Designing an antibody Fv against a GYF domain-containing protein

An arginine in a target loop is the most distinctive residue of this site, because both antibody chains close around it. The target is a GYF domain-containing protein from Pseudomonadota. Every structure and binding effect described here is computed rather than measured.

Target sequence: MSDVATLKSATTNKWWVQIRGRAFGPYSIEQMATFLTEGRVRPTTLVSANGKSDWTEARRVMALRGLRKPANANDAEEAANVFVHAEIFSGSWMAFMAALESMGFVCDLGPGLWLVRTRFTSGIIRNALSQTLERGDRFVVIDATRDRLAWFNLGPEVDVRINKVWNGPLRVEAANEQR

Starting design: VH: QVQLQQSGPGLVKPSGTLSLTCAVSGASNYHLSLDSWVRQSPGRGLEWIGGIYSNGKINYSPSLKSRVTMSVDQPKNQFSLHLTSVTAADTAVYYCARLDSNTDYWGQGTLVTVSS VL: DIQLTQSPSSLSVSVGDRVTITCRASQAKSNSLAWYQQKPGKAPKLLLYAADKLDSGVPSRFSGSGSGTDFTLTISSLQPEDFATYYCQHLDRYDFFGGGTKVEIK

Predicted complex (target, then binder):
């Protein structure tokens, strides 16, 4: 096991990120796009497709190139605002959050509650999220796109982020230019 | 602004259980982070107690492993420390810390005294 | 288990002095060593990681070197705000700290 399969790992959906000398991962390419957009992974941040070696700056990895935030006027007209409430009793929390974050911009509203700005329908979101969970877990997805949003006492960071998510354009990665 | 707020009792009886909670505010999700507990006895240096990676991996200090438990409540963005069978040697200032892609963040410290 | 021995345990120095603090690991496991600064009544703060890399916002007068078992923190010209206790930390399976080095005004 070496040769072509090993070389192709640099284009896989498993990535590790080095933060202050420690490896974190694995993450999907969609999660990596989110981290790059948020600035948690910078162009100079070391990443690896195997988590052990070949640590390379993110800007030099072709699979991650162009995943930065582009502006697109049409995103606002096609976007949905979806609430997700979940009760996760299993160890599936990370996989659930990875799937959720891969589908749009996420604003954390409190324990087990998220607002997601997304192009996906509630049905597609349910199908994707359910694949990450076990029998004892449960969640609900509510498409609230055509409703008004009001809130109380979520703190100043959430106040700012909730407005950006609710009204903002969708992020388009270069690898996902089809919509 | 990321802030770590510690809570828990500052006085514990010998043979009892020390319990502390660290609430993290200002962070949007739990990826790319390491949550730790560190203590410092009066007039002594820093002692690492244990850490939890965002993927759920936990490491405990070997000297405390038999008495220590750490846990995470990811929806509430909180992590906790429990140390059983405490003695006077466990009297210390306890710090929680989070290391992420931005910098290290530390709680305010809680002096826990083990006394009758 | 790795033990970290810092030396000296304390220093009396003047503003402008070059300060050198050493950290020796009982065995060579990795070069993933961090340095922390702690002022009285305050939590520690990360200065360097991976032996020689400065964390964001740390002044360039701080530098680190070393590999294997021997590591050094250097302050090229001590400033008034640098009087503190310094700790090394070996980042491995267990994140042990050194015993600390107190840098105080002469």
């Amino acid at each position: 096991m070496s040769d072509v399969a090993t070389l192709k790992s640099a284009t896989t959906n498993k990535w590790w990120v080095q933060i202050r000398g420690r490896a974190f991962g694995p993450y999907s390419i969609e999660q990596m796009a989110t981290f790059l957009t948020e600035g948690r992974v910078r162009p100079t941040t070391l990443v690896s497709a195997n988590g052990k070696s070949d640590w390379t700056e993110a800007r030099r990895v072709m699979a991650l190139r162009g995943l930065r935030k582009p502006a697109n006027a049409n995103d606002a007209e096609e976007a949905a605002n979806v609430f997700v409430h979940a009760e996760i009793f299993s160890g599936s929390w990370m996989a659930f959050m990875a799937a959720l974050e891969s589908m749009g911009f996420v604003c954390d509203l409190g324990p087990g509650l998220w607002l997601v700005r997304t192009r996906f329908t509630s049905g597609i979101i349910r199908n994707a999220l359910s694949q990450t969970l076990e029998r004892g877990d449960r969640f609900v997805v509510i498409d609230a796109t055509r409703d008004r949003l009001a809130w109380f006492n979520l703190g100043p960071e959430v106040d700012v982020r909730i407005n950006k998510v609710w009204n903002g354009p969708l992020r388009v990665e270069a690898a996902n230019e089809q919509r | 602004q990321v802030q770590l707020q510690q809570s828990g009792p500052g006085l514990v009886k010998p043979s009892g259980t020390l319990s502390l909670t660290c609430a993290v505010s200002g962070a949007s999700n739990y990826h790319l982070s390491l949550d730790s507990w560190v203590r410092q006895s009066p007039g002594r240096g820093l002692e690492w107690i244990g850490g939890i990676y965002s993927n759920g991996k936990i490491n405990y200090s070997p000297s405390l492993k038999s008495r220590v438990t750490m846990s995470v409540d990811q929806p509430k963005n909180q992590f906790s420390l429990h140390l059983t069978s405490v003695t006077a040697a466990d009297t210390a200032v306890y710090y929680c810390a989070r290391l992420d892609s931005n910098t290290d963040y530390w709680g305010q410290g809680t002096l826990v005294t083990v006394s009758s | 288990d790795i033990q970290l021995t810092q030396s000296p345990s304390s220093l009396s120095v003047s503003v402008g002095d070059r300060v050198t603090i050493t950290c020796r690991a009982s065995q060579a496991k990795s070069n993933s060593l961090a340095w922390y600064q702690q002022k009285p009544g305050k939590a520690p703060k990360l200065l360097l990681y991976a032996a020689d890399k400065l964390d964001s916002g740390v002044p360039s007068r701080f530098s680190g070197s070393g590999s294997g078992t021997d590591f050094t923190l250097t302050i090229s010209s001590l400033q008034p705000e640098d009087f503190a206790t310094y700790y090394c930390q070996h980042l491995d399976r267990y994140d042990f700290f050194g015993g600390g080095t107190k840098v105080e005004i002469k």

Numbering runs sequentially along each chain. The arginine is target R20, which at the start meets heavy-chain residues 99 to 102 in CDR-H3, rests against light-chain Y49 and forms a salt bridge with light-chain D55. Nearby, target R22 pairs with light-chain D95. Heavy-chain L32, in CDR-H1, sits among target V17, F24, Y27, F35 and R40.

Candidate 1. Light-chain D95E is predicted to be about equivalent to the starting design. The longer acid in CDR-L3 keeps the salt bridge to target R22 and also lies against that residue. The pose shifts, bringing light-chain L91 to target G21 and taking heavy-chain L32 off target V17. The mutation is not kept.

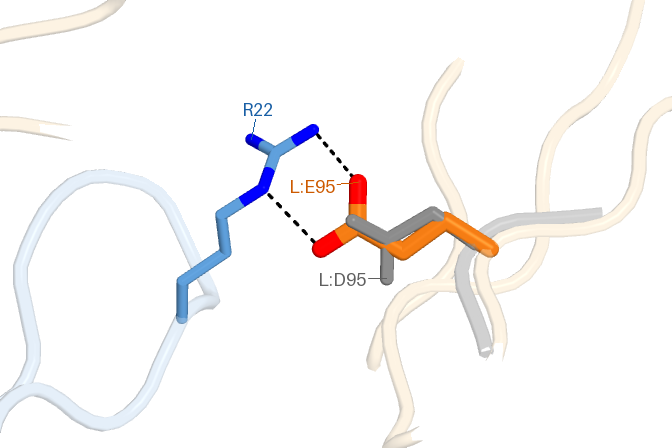
Light-chain D95E beside target R22, with the old binder laid onto the new pose, the old side chain gray, the new one orange and the target blue. Only one of the repeated predictions is pictured each time, with dashes for its possible hydrogen bonds; the text goes by what most predictions agree on, which may be fewer bonds.

Candidate 2. Heavy-chain D100L + light-chain D55E probably gives a worse binder, by prediction. Both aspartates engage target R20, the first through a backbone hydrogen bond and the second through a salt bridge from CDR-L2. The variant cannot be placed reliably, so neither its contacts nor each mutation's share of the loss is known.

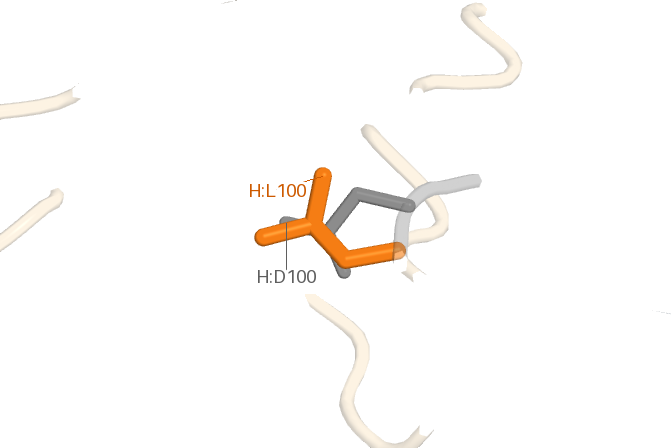
Heavy-chain D100L, with no target residue near enough to be drawn.

Candidate 3. Heavy-chain G26A + light-chain Y49D makes predicted binding weaker. The CDR-H1 glycine has no consistent target contact, whereas the framework tyrosine supports target R20. Aspartate may be a poor substitute for that support, or alanine may strain the loop, but there is no dependable pose to decide between them.

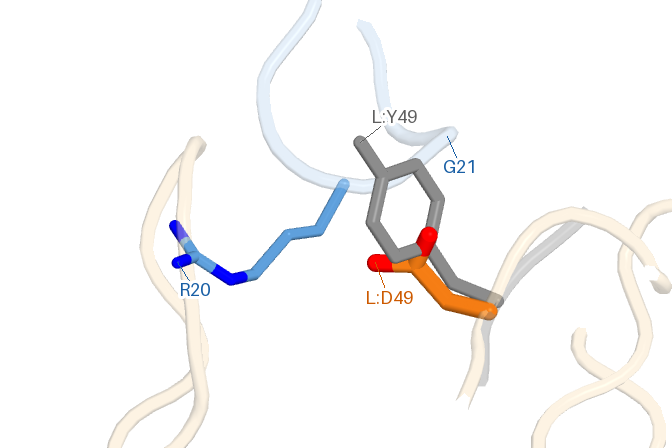
Light-chain Y49D near target R20 and G21, with the variant laid onto the earlier design's pose.

Candidate 4. Heavy-chain D100Q + light-chain D95Q is computed to be unfavorable for this target. The original residues hold target R20 by a backbone hydrogen bond and target R22 by a salt bridge, respectively. The new pose is uncertain, but removing two negative charges beside an arginine-rich site is a plausible cause.

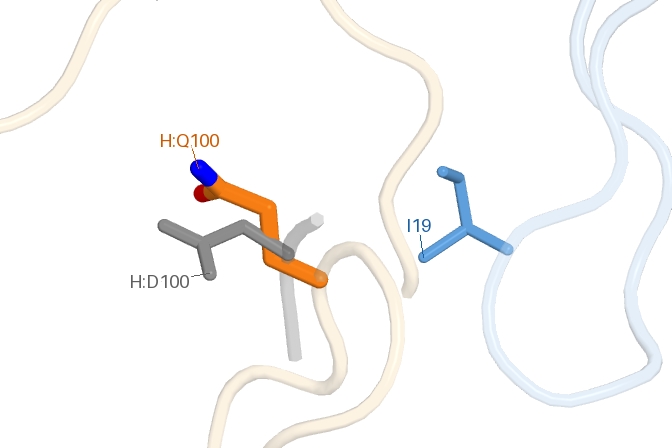
Heavy-chain D100Q near target I19, with the variant laid onto the earlier design's pose.

Candidate 5. Heavy-chain L34M is predicted to roughly match the best design so far, which remains the start. This CDR-H1 leucine touches target R22 and F24, while the more flexible methionine retains only R22. The lost contact carries no evident cost.

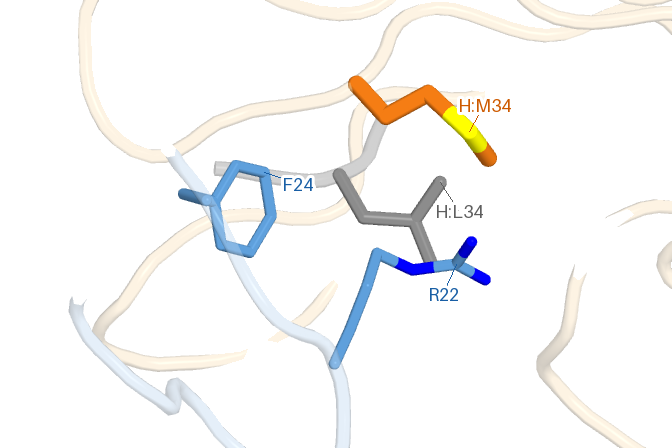
Heavy-chain L34M with target R22 and F24.

Candidate 6. Heavy-chain G56L + heavy-chain S101R is modelled as a probably poorer binder. The CDR-H2 glycine only grazes target M94, but the CDR-H3 serine fits against target I19 and R40 and makes a backbone hydrogen bond to R20. A bulky positive residue among those arginines may be repelled, although no trustworthy pose emerges and the leucine could also contribute.

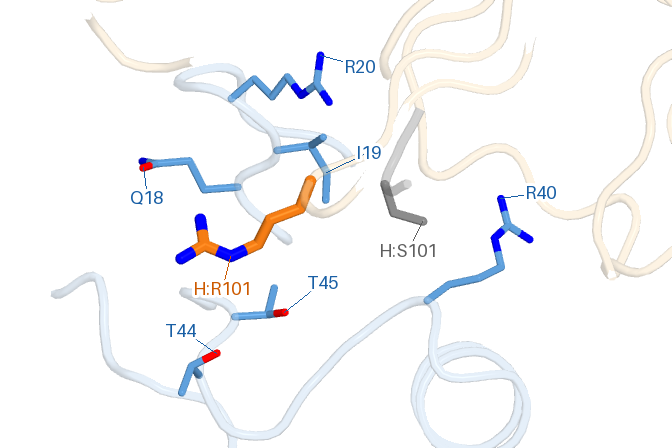
Heavy-chain S101R with nearby target residues, including I19, R20 and R40.

Candidate 7. Heavy-chain L34Y + heavy-chain T103G makes predicted binding stronger. Tyrosine keeps the contacts with target R22 and F24, and an aromatic ring generally suits both arginine and phenylalanine. Heavy-chain position 103 only brushes target R20 before and after, though glycine may let CDR-H3 settle differently. The pose shifts, and heavy-chain N102 loses its backbone hydrogen bond to target R20. Both mutations are carried forward, with their contributions unseparated.

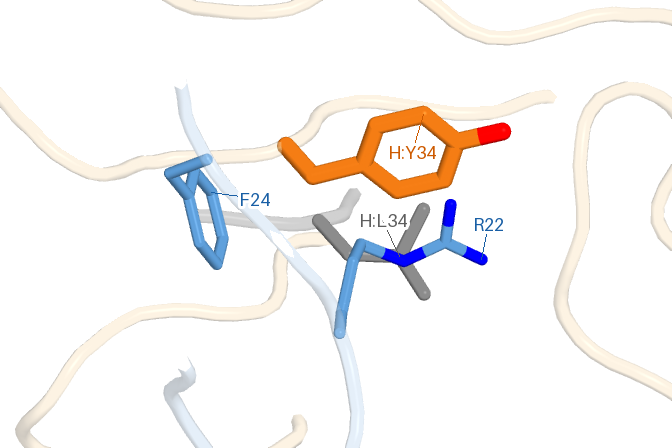
Heavy-chain L34Y with target R22 and F24.

Candidate 8. Heavy-chain Y34D + light-chain D95E is predicted to be strongly unfavorable. The ring lying against target R22 and F24 gives way to a short acid, and no reliable pose is found. Since the light-chain mutation is about neutral alone in candidate 1, losing the ring is the likelier cause.

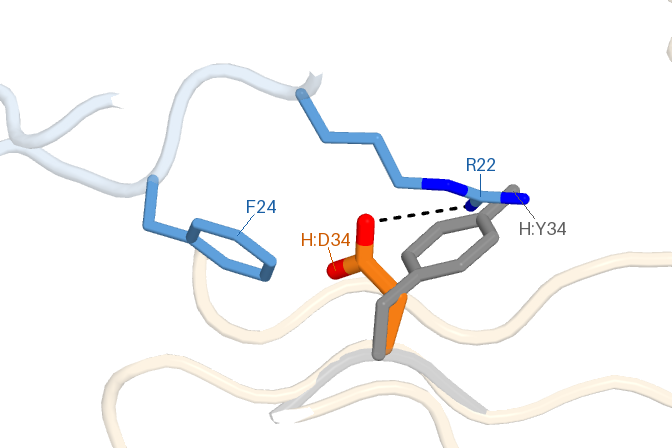
Heavy-chain Y34D with target R22 and F24.

Candidate 9. Heavy-chain Y34W + light-chain Y49N is computed to be about level with the best design so far. Tryptophan still covers target R22 and F24, and asparagine still reaches target R20. In the shifted pose, CDR-H1 gains contacts with target Y27, while heavy-chain N55 loses its hydrogen bond to the backbone of target G25. Gains and losses may cancel, and neither mutation is kept.

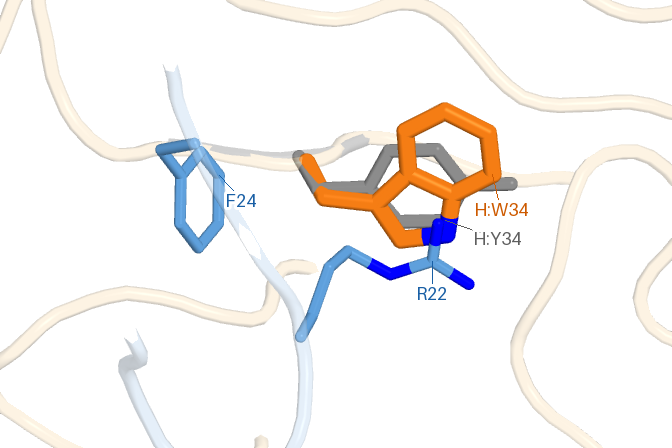
Heavy-chain Y34W with target R22 and F24, the old binder laid onto the new pose.

Candidate 10. Heavy-chain Y30W + heavy-chain Y34E probably yields a worse binder, according to the prediction. The tyrosine at heavy-chain position 30 leans on target R40 and R148, whereas tryptophan finds no lasting contact. Glutamate stays against target R22 and F24 and adds a salt bridge to R22, but heavy-chain Y53 leaves F24. The new charge pair apparently does not repay the losses.

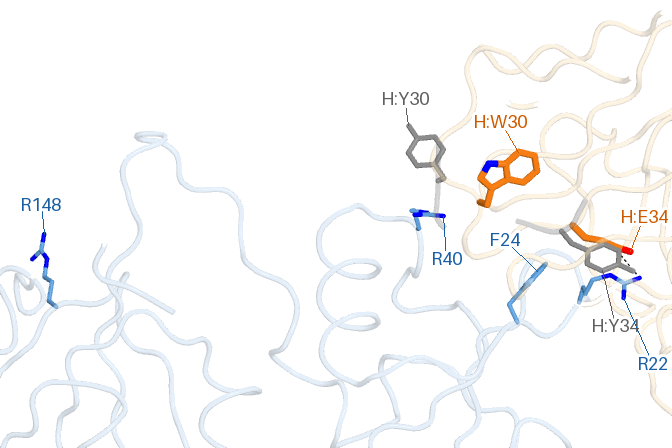
Heavy-chain Y30W + heavy-chain Y34E with target R22, F24, R40 and R148.

Candidate 11. Heavy-chain S54D strengthens predicted binding. Serine in CDR-H2 scarcely reaches target Y27, but aspartate forms a hydrogen bond with it, and a carboxylate is a good acceptor for a tyrosine hydroxyl. Heavy-chain L32 also gains a backbone hydrogen bond to target Y27, and heavy-chain S101 comes against target R40. Here the gain belongs to a single mutation, which is carried forward.

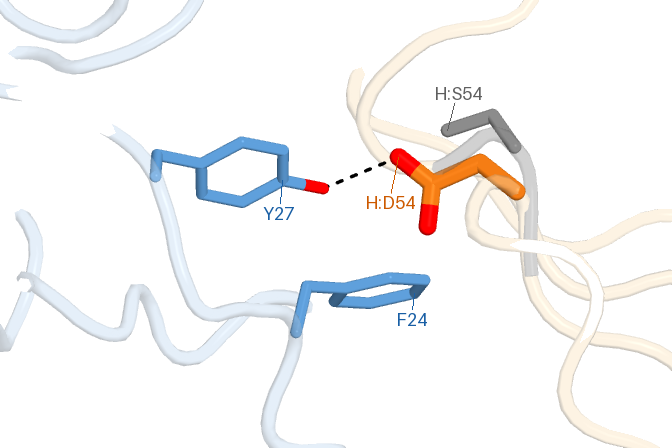
Heavy-chain S54D with target F24 and Y27.

Candidate 12. Heavy-chain H31Y + light-chain L91Y is modelled as favorable for this target. The CDR-H1 tyrosine preserves the contact with target F35 and adds a backbone hydrogen bond to target R40. The CDR-L3 tyrosine spans target G21 and R22, where leucine meets only R22. Broader aromatic surfaces may outweigh the contacts lost between heavy-chain L99 and target F24 and between light-chain S32 and target G21. Both mutations are kept, and neither can be credited alone.

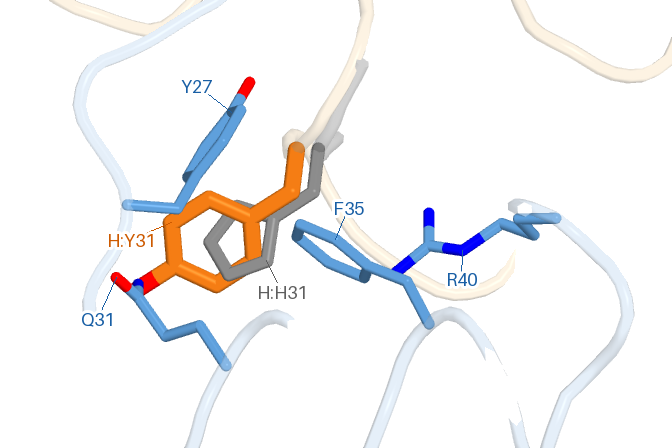
Heavy-chain H31Y with target Y27, Q31, F35 and R40.

Candidate 13. Light-chain Y49K is predicted to be worse than the best design so far. Lysine touches target R20 and G21 just as tyrosine does, but it brings a positive charge close to the arginine. With those contacts preserved, repulsion is the likely explanation.

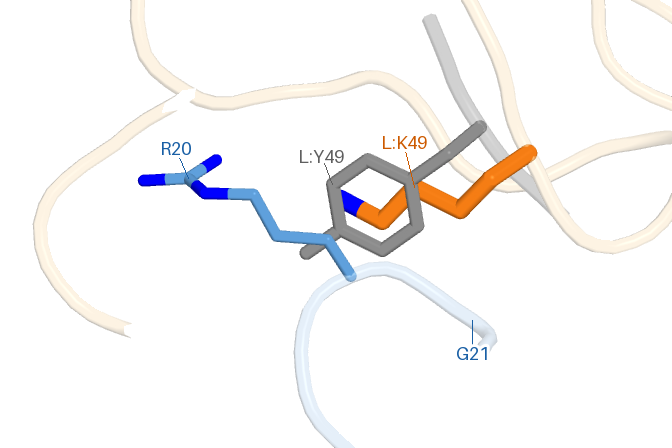
Light-chain Y49K with target R20 and G21.

Candidate 14. Heavy-chain L99N + heavy-chain S101D is computed to be a probably weaker binder. Leucine lies against target R20 and R22, which asparagine merely skims. Aspartate keeps the serine's contacts and adds salt bridges to target R40 and R148. Lost nonpolar contact, or the cost of stripping water from the acid, may outweigh those bridges.

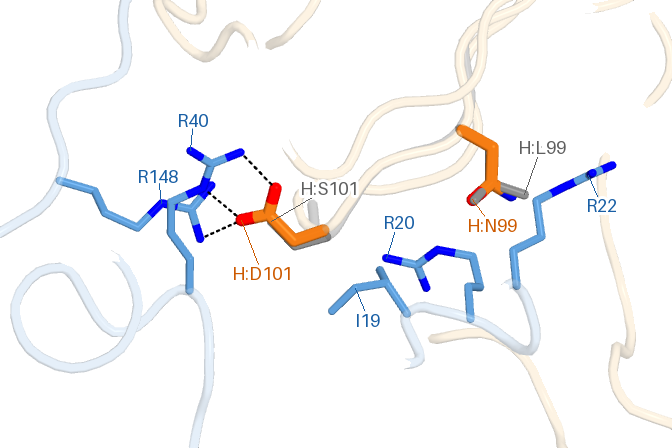
Heavy-chain L99N + heavy-chain S101D with target I19, R20, R22, R40 and R148, the old binder laid onto the new pose.

Candidate 15. Heavy-chain L32R + heavy-chain D100Y makes predicted binding far weaker. The leucine occupies the largely hydrophobic patch around target V17, F24, Y27 and F35, where a charge would probably be costly to bury. The aspartate that makes a backbone hydrogen bond to target R20 is replaced too. Without a credible pose or separate trials, the blame cannot be divided.

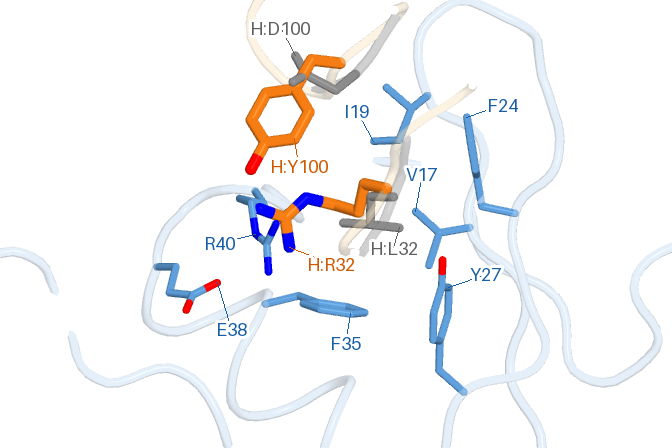
Heavy-chain L32R + heavy-chain D100Y laid onto the earlier design's pose, with target residues including V17, F24, Y27 and F35.

Candidate 16. Heavy-chain D54S + heavy-chain G103A is predicted to be highly unfavorable. Returning to serine gives up the hydrogen bond to target Y27, which probably explains part of the loss, given candidate 11. Alanine, like glycine, hardly meets target R20, but may restrict the loop. As the pose shifts, heavy-chain Y31 and S101 both lose contacts with target R40.

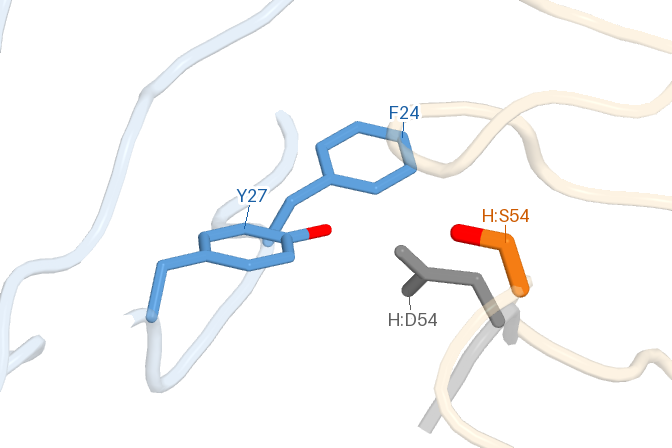
Heavy-chain D54S with target F24 and Y27.

Candidate 17. Heavy-chain N29S + heavy-chain S101T is predicted to be about equivalent to the best design so far. Serine in CDR-H1 preserves the hydrogen bond to target R40, and threonine preserves the contacts with target I19, R20 and R40. These small polar replacements seem tolerated, although heavy-chain L32 loses touch with target R40. Neither is kept.

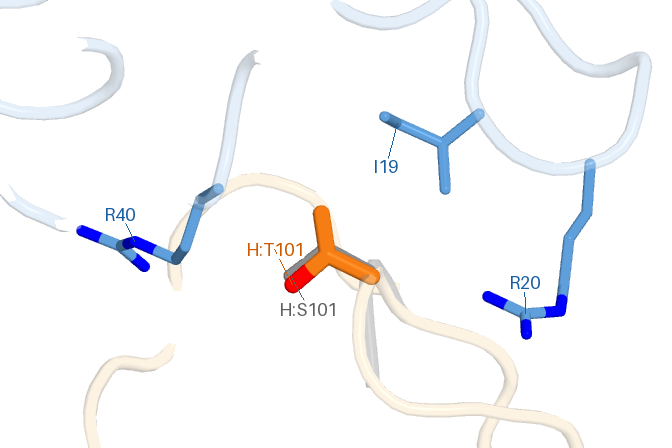
Heavy-chain S101T with target I19, R20 and R40.

The best design overall is candidate 12, which is predicted to bind far better than the start. It carries heavy-chain H31Y + L34Y + S54D + T103G and light-chain L91Y, and its interface is modelled with confidence.

Final design: VH: QVQLQQSGPGLVKPSGTLSLTCAVSGASNYYLSYDSWVRQSPGRGLEWIGGIYDNGKINYSPSLKSRVTMSVDQPKNQFSLHLTSVTAADTAVYYCARLDSNGDYWGQGTLVTVSS VL: DIQLTQSPSSLSVSVGDRVTITCRASQAKSNSLAWYQQKPGKAPKLLLYAADKLDSGVPSRFSGSGSGTDFTLTISSLQPEDFATYYCQHYDRYDFFGGGTKVEIK

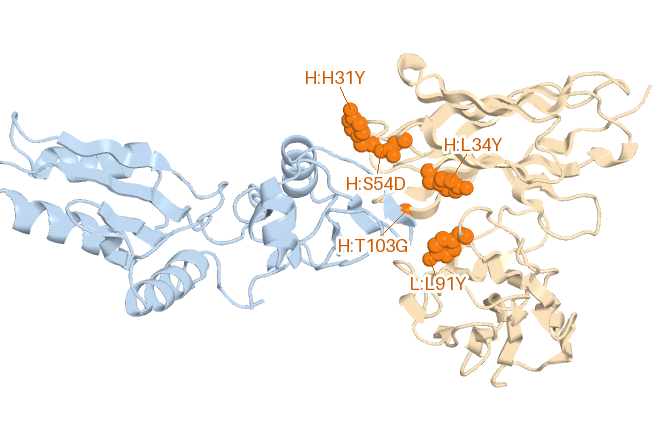
The whole final complex, with the target pale blue, the binder pale orange and the side chains that differ from the start as orange spheres.

On the target's aromatic face, the predictions favor a hydrophobic heavy-chain L32, an aromatic residue at heavy-chain position 34 across target R22 and F24, and heavy-chain D54 hydrogen-bonded to target Y27. That aspartate is the only gain traced to a single mutation. Heavy-chain Y34 is favored together with G103, and heavy-chain Y31 together with light-chain Y91.

Around the target's arginines, the predictions favor a mixture of charge and packing. Light-chain D55 and an acid at light-chain position 95 pair with target R20 and R22, while heavy-chain L99 and light-chain Y49 supply uncharged surface. Small polar residues suit heavy-chain positions 29 and 101, beside target R40. Heavy-chain D100 seems worth retaining, although it is never changed alone.

The predictions disfavor positive charge near target R20 or in the hydrophobic patch. They also disfavor the candidates that trade the packing side chains at heavy-chain positions 34 or 99 for acidic or small polar ones, even when a new salt bridge forms.